Reading a minibinder interface on 5-formyltetrahydrofolate cyclo-ligase

The binder covers a varied surface of 5-formyltetrahydrofolate cyclo-ligase from Oscillospiraceae: a helix rich in basic residues, short stretches of strand, and loops bearing aromatic, charged and glycine residues. The binder itself has 63 residues and three helices.

Target sequence: MEIAEEKKALRREVRMAERAIPLEEKLRSDERILTRLRTLSEYQNADTVFCFVGTPHEIDTRPILLDVLSSGRRLCVPRCLAGHRMEPVVIRSLDDLSPGAYDILEPVASCQVLQSDEVDFTVVPCLSCDRSGHRLGRGGGYYDRFLANYRGRAAMVCRESLMRRRIPADLYDQTIEILVTDAQIYHCRTDGM

Starting binder: MTEEEKQEKLKRLRELGKKYLYLLYEGPVDEDEIDATKKAMDEVYKGVTDPEIDHLYNYAIRH

Modelled complex:
């Protein structure tokens, strides 16, 4: 089976597993992920944090966004661009987000755009991941493209029950060195796990 | 691409993208319908460089 077909099959499995998680468990999981993220020195020491705006079936990132803003740090969120690229866009409050395509919140056009070298810490989404630092994304390659030239620190956030033993990886898939779940923090080795 | 062709693609992508996101987040898990909807979106997007169409497509697919 080709890697692409293997990933597609795994995405289906993980989505079914995600739908089976009770809402109350998801809410508790979201709270525990924030709590653990806040213990990371890499997160604490970052002056500029890049974090996605979670949809209802993703980890709820609003508490993370508010934590960064309330600490006086600079927060940026992704804006999607042509060619499967994304750019970090500074927001000063959640009021800088407005409904865009499909009524999904996105930063208003006037917000400042940053280059990746201005970002100290990135919170990376995934559907699933493994302990070697591979992640299963939605297939657009947006974070793999961003991370290829990114020199800051990064952590994946994932629900423990959605992790898998092995995520198929191809040549261009980027690995992440830190994984934060509702159960623990994993420090992923890039070559021996 | 003519303006009429662009507006037809935008209309189609709005419909498909909304369906796609519903299937991913609110509807019952239906892998065949998710896949079929994604393939229909890919076909509308194929070969397109228009920024507005690109934004609409990529915003749905990112999720």
């Amino acid at each position: 089976m080709e890697i692409a077909e293997e990933k597609k099959a795994l995405r289906r499995e993980v989505r079914m597993a995600e739908r089976a998680i009770p809402l109350e468990e998801k809410l508790r999981s979201d709270e525990r992920i924030l709590t653990r993220l806040r213990t990371l020195s890499e997160y604490q020491n970052a002056d500029t944090v890049f974090c996605f705006v979670g949809t209802p079936h993703e980890i709820d990132t609003r508490p993370i966004l508010l934590d960064v803003l309330s600490s006086g740090r600079r927060l940026c969120v992704p804006r999607c661009l042509a060619g499967h690229r994304m750019e970090p866009v500074v927001i000063r409050s959640l009021d800088d987000l407005s409904p865009g395509a499909y009524d999904i919140l996105e930063p208003v056009a006037s917000c400042q755009v940053l280059q990746s070298d201005e970002v100290d810490f990135t919170v990376v989404p995934c559907l699933s991941c493994d302990r070697s630092g591979h992640r299963l994304g939605r297939g657009g390659g947006y974070y793999d493209r961003f991370l290829a030239n990114y020199r800051g620190r990064a952590a994946m956030v994932c629900r423990e029950s959605l992790m898998r033993r092995r995520i198929p990886a191809d040549l261009y898939d980027q690995t992440i060195e830190i994984l934060v779940t509702d159960a623990q923090i994993y420090h992923c080795r890039t070559d021996g796990m | 691409m003519t303006e009429e062709e662009k507006q037809e693609k935008l209309k189609r992508l709005r419909e498909l993208g909304k369906k796609y996101l519903y299937l991913l987040y609110e509807g019952p898990v239906d892998e065949d319908e998710i896949d079929a909807t994604k393939k229909a979106m890919d076909e509308v997007y194929k070969g397109v460089t228009d920024p507005e169409i690109d934004h609409l497509y990529n915003y749905a697919i990112r999720h």

Every structure and outcome here is an in silico prediction, with binding judged from a model's interface score and nothing measured. Each variant is compared with the parent sequence, the best design up to that point. Mutations are always in the binder.

Problem. Ala60, in the third helix, rests against target Tyr102. What does Ala60→Met do?

Solution. The variant comes out behind in the prediction, and the parent sequence stays. The model cannot place it on the target with confidence. Methionine may be too long for the space beside the tyrosine, but there is no reliable structure to check.

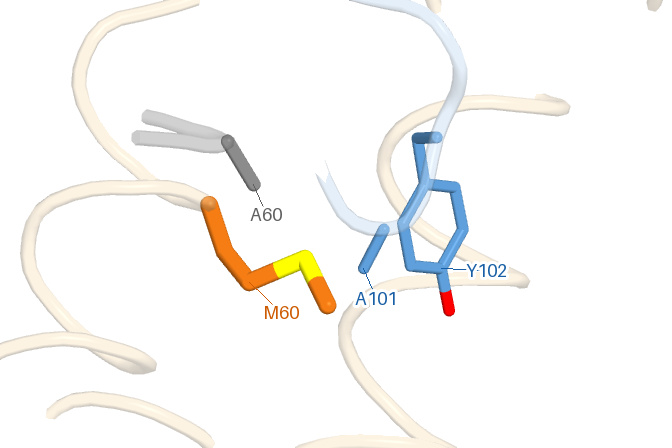
Ala60→Met near target Ala101 and Tyr102, with the old side chain gray, the new one orange and target residues blue. Here and below, any dashes link polar atoms that lie close in one sampled model; the text goes by what most predictions agree on, which may be fewer bonds.

Problem. Glu26, at the end of the first helix, grazes target Arg19 and His57. How does Glu26→Asp fare?

Solution. The two are about level by the score, so Glu26 stays. Aspartate keeps the charge on a shorter side chain and hydrogen-bonds to target His57, to no evident benefit.

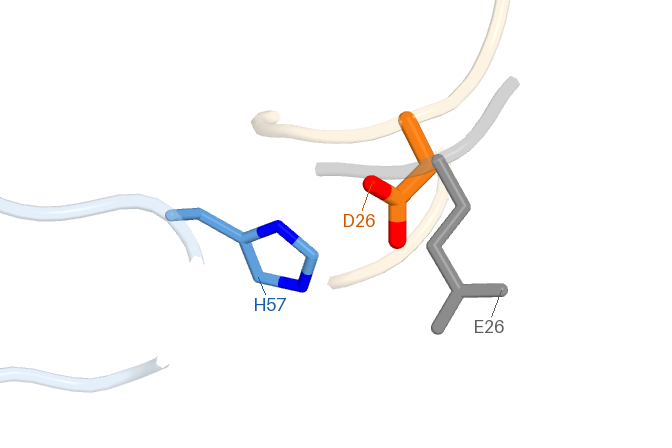
Glu26→Asp beside target His57.

Problem. His63, the C-terminal residue, lies against target Thr55 and Ile104 and makes a backbone hydrogen bond to target Arg138. What follows from His63→Glu?

Solution. The variant is far more likely to bind, by the model, and becomes the parent sequence. Glutamate only brushes target Glu58 and the stretch from Arg138 to Tyr142, which hardly explains the gain. The benefit may lie elsewhere: binder Tyr25 gains a hydrogen bond to target Glu58, binder Glu31 meets target Arg11, and binder Asp32 forms a salt bridge with target Lys8.

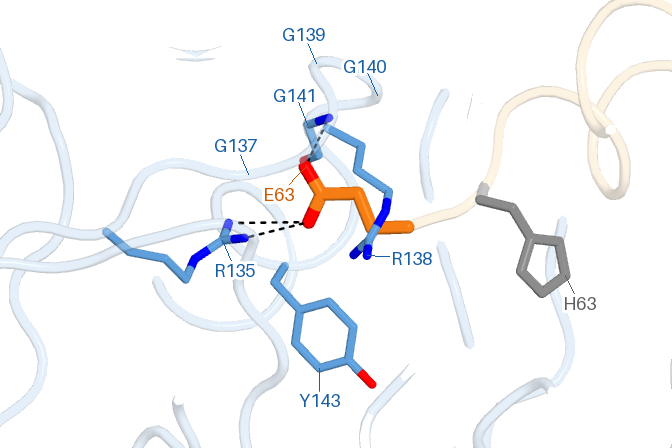
His63→Glu near target Arg135, Arg138, Gly139, Gly140 and Tyr143, with the old binder overlaid on the new pose.

Problem. Leu21, in the first helix, sits against target Tyr102. What is the effect of Leu21→Trp?

Solution. It is inferior by the score and is dropped. Tryptophan contacts target Thr55 instead, and binder Tyr25 loses its hold on target Glu58. The bulky ring probably fits beside Tyr102 less well than leucine.

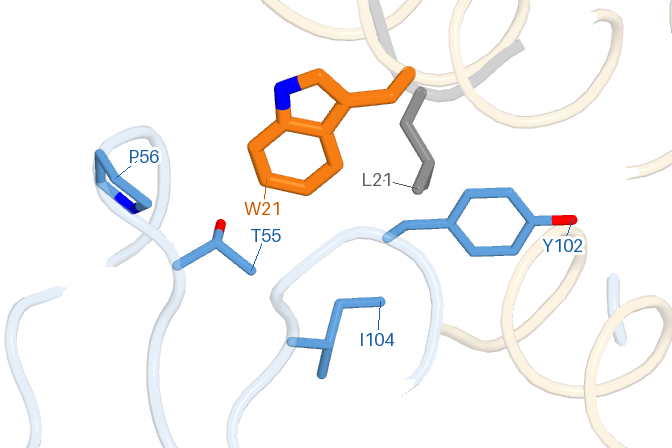
Leu21→Trp among target Thr55, Pro56, Tyr102 and Ile104.

Problem. Gly27, in the loop after the first helix, hydrogen-bonds through its backbone to target Arg19. How does Gly27→Glu compare?

Solution. It falls far behind in the prediction, and glycine stays. The binder shifts, glutamate lands on target Met16, and the backbones of binder residues 23, 24 and 27 lose their bonds to target Arg19. Glycine can adopt backbone angles that other residues resist, and this turn may need them.

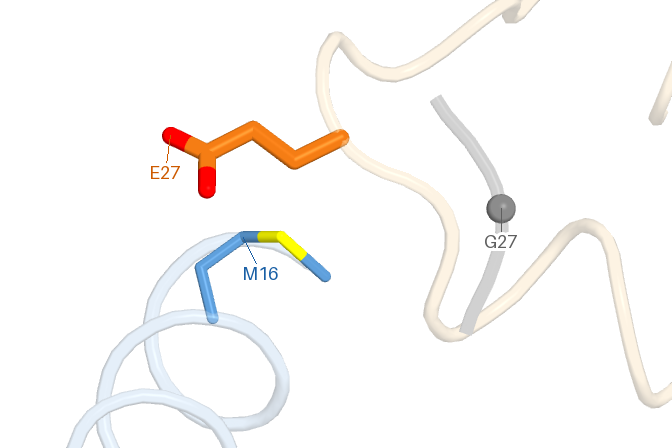
Gly27→Glu beside target Met16, with the old binder overlaid on the new pose.

Problem. Tyr59, in the third helix, touches target Cys80, Ala101, Ile104 and Glu106 and hydrogen-bonds to the Cys80 backbone. What happens with Tyr59→Gln?

Solution. By the model, this variant is less likely to bind, so it is set aside. Glutamine touches target Ala101 and Tyr102 and hydrogen-bonds to Glu106, but gives up Cys80 and Ile104. A slim polar side chain apparently cannot replace the ring's broad contact.

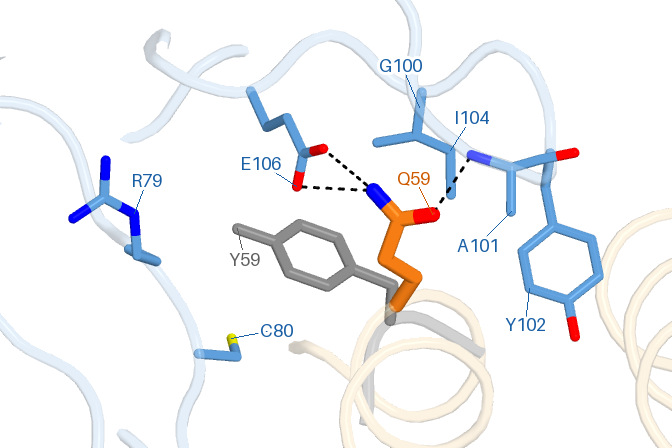
Tyr59→Gln among target Cys80, Ala101, Tyr102, Ile104 and Glu106.

Problem. Lys18, in the first helix, makes only glancing contact with target Tyr102. What does Lys18→Arg do?

Solution. The prediction is essentially unchanged, and lysine stays. Arginine lies against target Tyr102, as its flat charged group often does with aromatic rings, and binder Tyr59 also gains contact there. Neither contact brings a clear advantage.

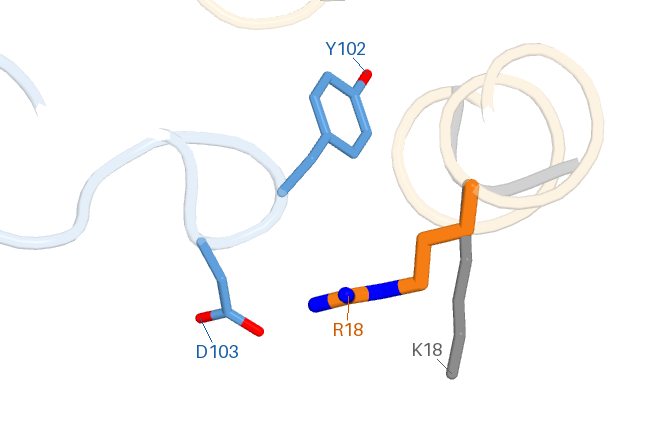
Lys18→Arg near target Tyr102 and Asp103.

Problem. Asp54, in the third helix, now only skims target Ala82. How does Asp54→Gln fare?

Solution. It comes out ahead in the prediction and is carried forward in the parent sequence. Glutamine touches target Ala82 just as lightly, so the contacts do not explain the gain. Removing a charge or using a residue better suited to a helix might contribute.

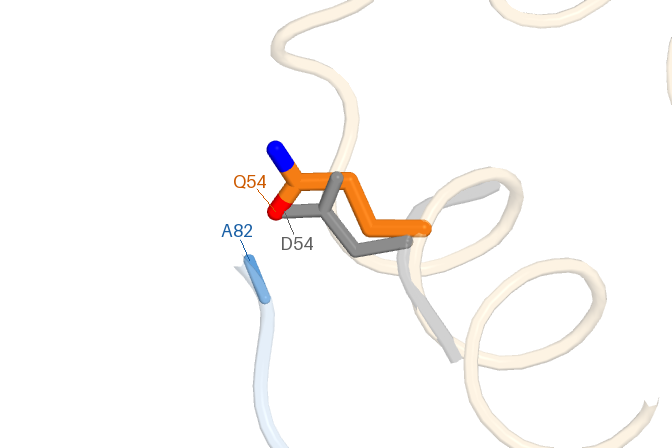
Asp54→Gln beside target Ala82.

Problem. In this parent sequence, Tyr59 bonds to the backbone of target Cys80 and touches that residue along with Ala101, Tyr102, Ile104 and Glu106. What follows from Tyr59→Asp?

Solution. The variant is far inferior by the score, and tyrosine stays. Aspartate keeps only the contact with target Tyr102 and puts a negative charge close to target Glu106. Like glutamine it lacks the ring, and the added repulsion plausibly explains the larger loss.

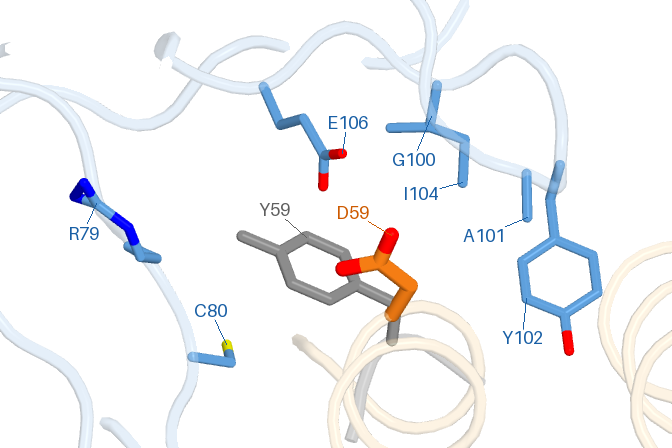
Tyr59→Asp among target Cys80, Ala101, Tyr102, Ile104 and Glu106.

Problem. Tyr45, in the second helix, has a faint contact with target Ala82. What is the effect of Tyr45→Val?

Solution. The model finds it about as likely to bind as the parent sequence, which is retained. Valine makes no lasting contact with the target, suggesting that this ring contributes little to the interface.

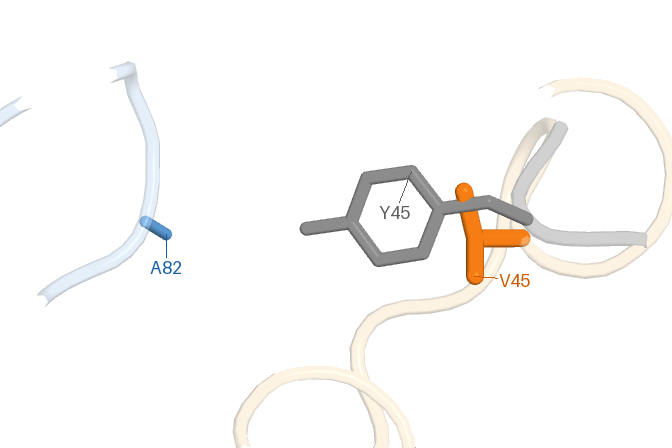
Tyr45→Val near target Ala82.

Problem. Gly17, in the first helix, lies just within reach of target Tyr102. How does Gly17→Asn compare?

Solution. The variant is much less likely to bind, by the model, and is discarded. Asparagine meets target Tyr102, but binder Leu13 loses its backbone hydrogen bond to that tyrosine and binder Leu21 loses contact with it. Glycine probably leaves room for the ring to settle against the helix.

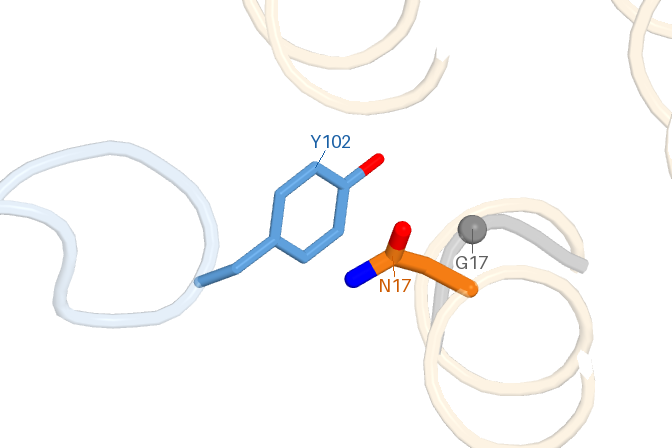
Gly17→Asn beside target Tyr102.

Problem. His55, in the third helix, hydrogen-bonds to target Glu106. What happens with His55→Arg?

Solution. It comes out behind in the prediction, so histidine stays. Arginine does form a salt bridge with target Glu106, and the contacts leave the loss unexplained. Pairing opposite charges is no guarantee of improvement.

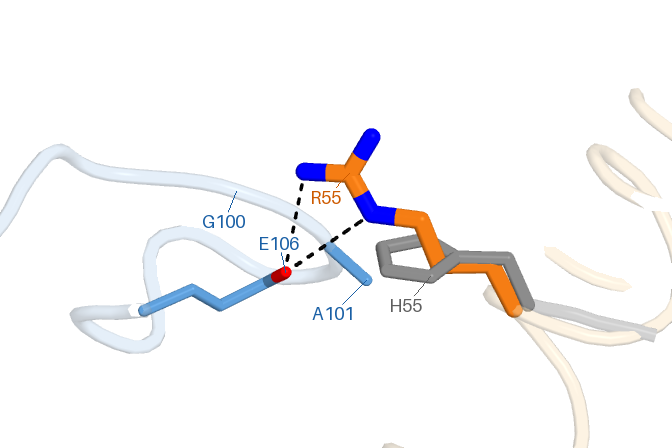
His55→Arg near target Gly100, Ala101 and Glu106.

Problem. In the current parent sequence, Glu63 lies against target Arg138 and forms a salt bridge with it. What does Glu63→Arg do?

Solution. The variant is superior by the score and becomes the parent sequence. Arginine contacts target Phe52, Glu58, Pro125 and Arg138, hydrogen-bonds to the Val53 backbone and forms a salt bridge with Glu58. Binder Tyr25 also gains a backbone bond to target Arg19. Since both charges have improved on their predecessors here, the advantage probably comes from arginine's reach, which combines nonpolar contact with polar bonds.

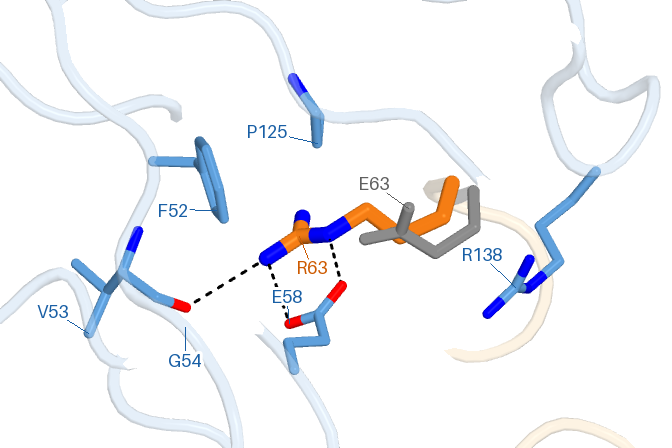
Glu63→Arg among target Phe52, Val53, Gly54, Glu58, Pro125 and Arg138.

Problem. Leu56, in the third helix, rests on target Ala101 and Tyr102 and makes a backbone hydrogen bond to the latter. How does Leu56→Pro fare?

Solution. It ends up far behind in the prediction and is dropped. Proline has no stable target contact, the binder moves, and the bond from binder Leu13 to target Tyr102 disappears. Proline lacks a backbone amide hydrogen and probably distorts the helix, besides removing leucine's nonpolar surface.

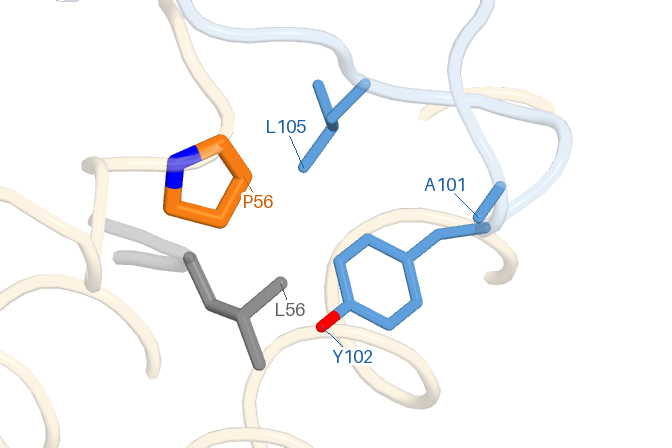
Leu56→Pro near target Ala101, Tyr102 and Leu105.

Problem. Ala60 still rests against target Tyr102, in a parent sequence that now carries Asp54→Gln + His63→Arg. What does Ala60→Met do in this setting?

Solution. By the score it is far inferior, and alanine stays. Again the model finds no dependable placement. Losing in both backgrounds is consistent with a shortage of room at this position.

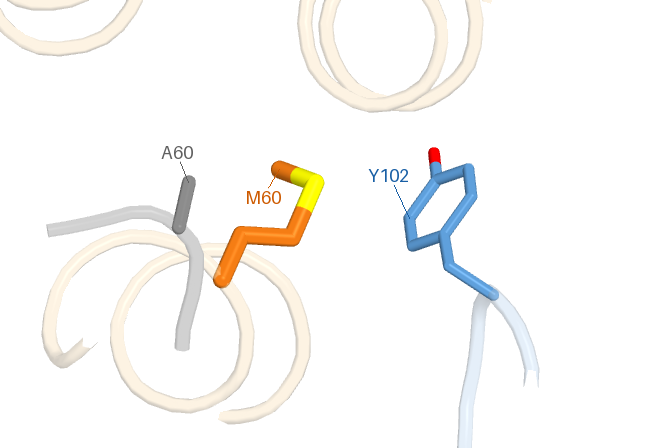
Ala60→Met beside target Tyr102.

Problem. Asn58, in the third helix, touches target Cys80 and Leu81 and hydrogen-bonds to the Leu81 backbone. What follows from Asn58→Pro?

Solution. The model rates it far less likely to bind, so asparagine stays. The binder shifts, proline meets target Tyr102, and binder Leu23, Leu24 and Tyr25 lose backbone bonds to target Arg15 or Arg19. A disturbed helix and the lost bond to Leu81 could both contribute.

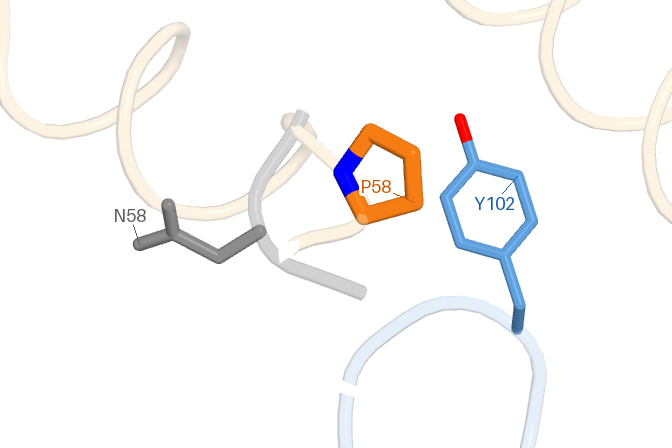
Asn58→Pro beside target Tyr102, with the old binder overlaid on the new pose.

Problem. Arg63 touches target Phe52, Pro125 and Arg138, bonds to the Val53 backbone and pairs with Glu58. What is the effect of Arg63→Thr?

Solution. The variant comes out behind in the prediction, and arginine stays. Threonine keeps contact with target Arg138 and adds a backbone-to-backbone hydrogen bond with Gly140. It seems too short to reach arginine's other partners, and it has no charge for a salt bridge.

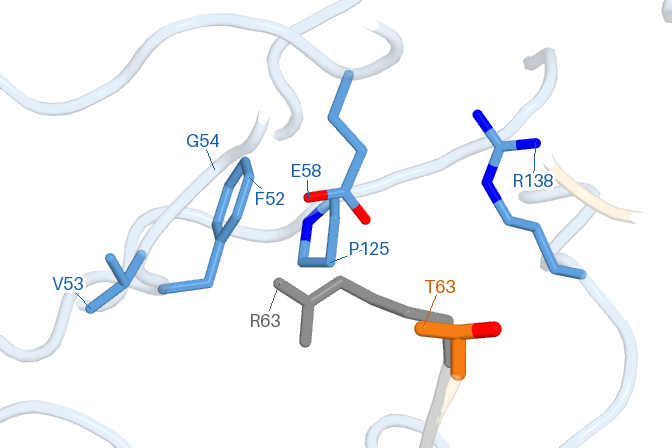
Arg63→Thr among target Phe52, Val53, Gly54, Glu58, Pro125 and Arg138.

The best design overall carries Asp54→Gln + His63→Arg, with position 63 reached by way of glutamate. It comes out far ahead of the starting binder in the prediction, and the model is confident of its interface.

Final binder: MTEEEKQEKLKRLRELGKKYLYLLYEGPVDEDEIDATKKAMDEVYKGVTDPEIQHLYNYAIRR

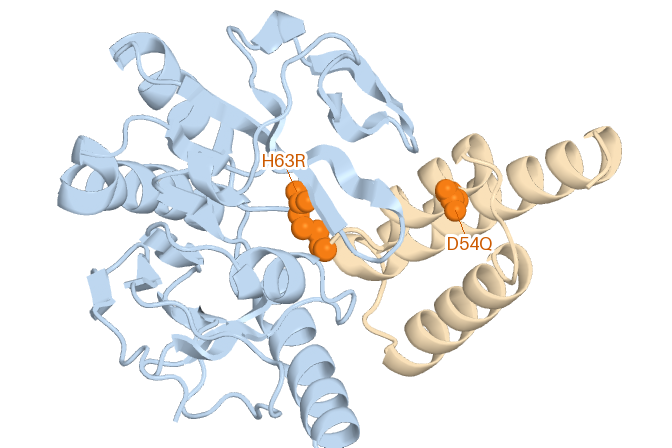
The whole final complex, with the target pale blue, the binder pale orange and the side chains that differ from the start as orange spheres.

The predictions favor a binder that closely surrounds target Tyr102, with leucines at binder positions 21 and 56 and the small Gly17 and Ala60 leaving room for the ring. Along the neighboring target surface, they favor tyrosine at binder position 59 to span Cys80 to Ile104, histidine at 55 facing Glu106, and asparagine at 58 bonding to the Leu81 backbone. At binder position 63 they prefer a long arginine that reaches target Phe52, Val53 and Glu58. Glutamine is preferred to aspartate at 54, for reasons the contacts do not show.

On the target's basic helix, the favored design offers backbone hydrogen bonds to Arg15 and Arg19 from the turn around binder Gly27. Binder Glu31, Asp32 and Asp35 add salt bridges to target Arg15 or Lys8, although these positions are untested. Binder positions 18, 26 and 45 are indifferent to the substitutions tried. The predictions argue against added bulk around target Tyr102, an acid at binder position 59 beside target Glu106, glutamate in place of binder Gly27, and proline within the binder's third helix.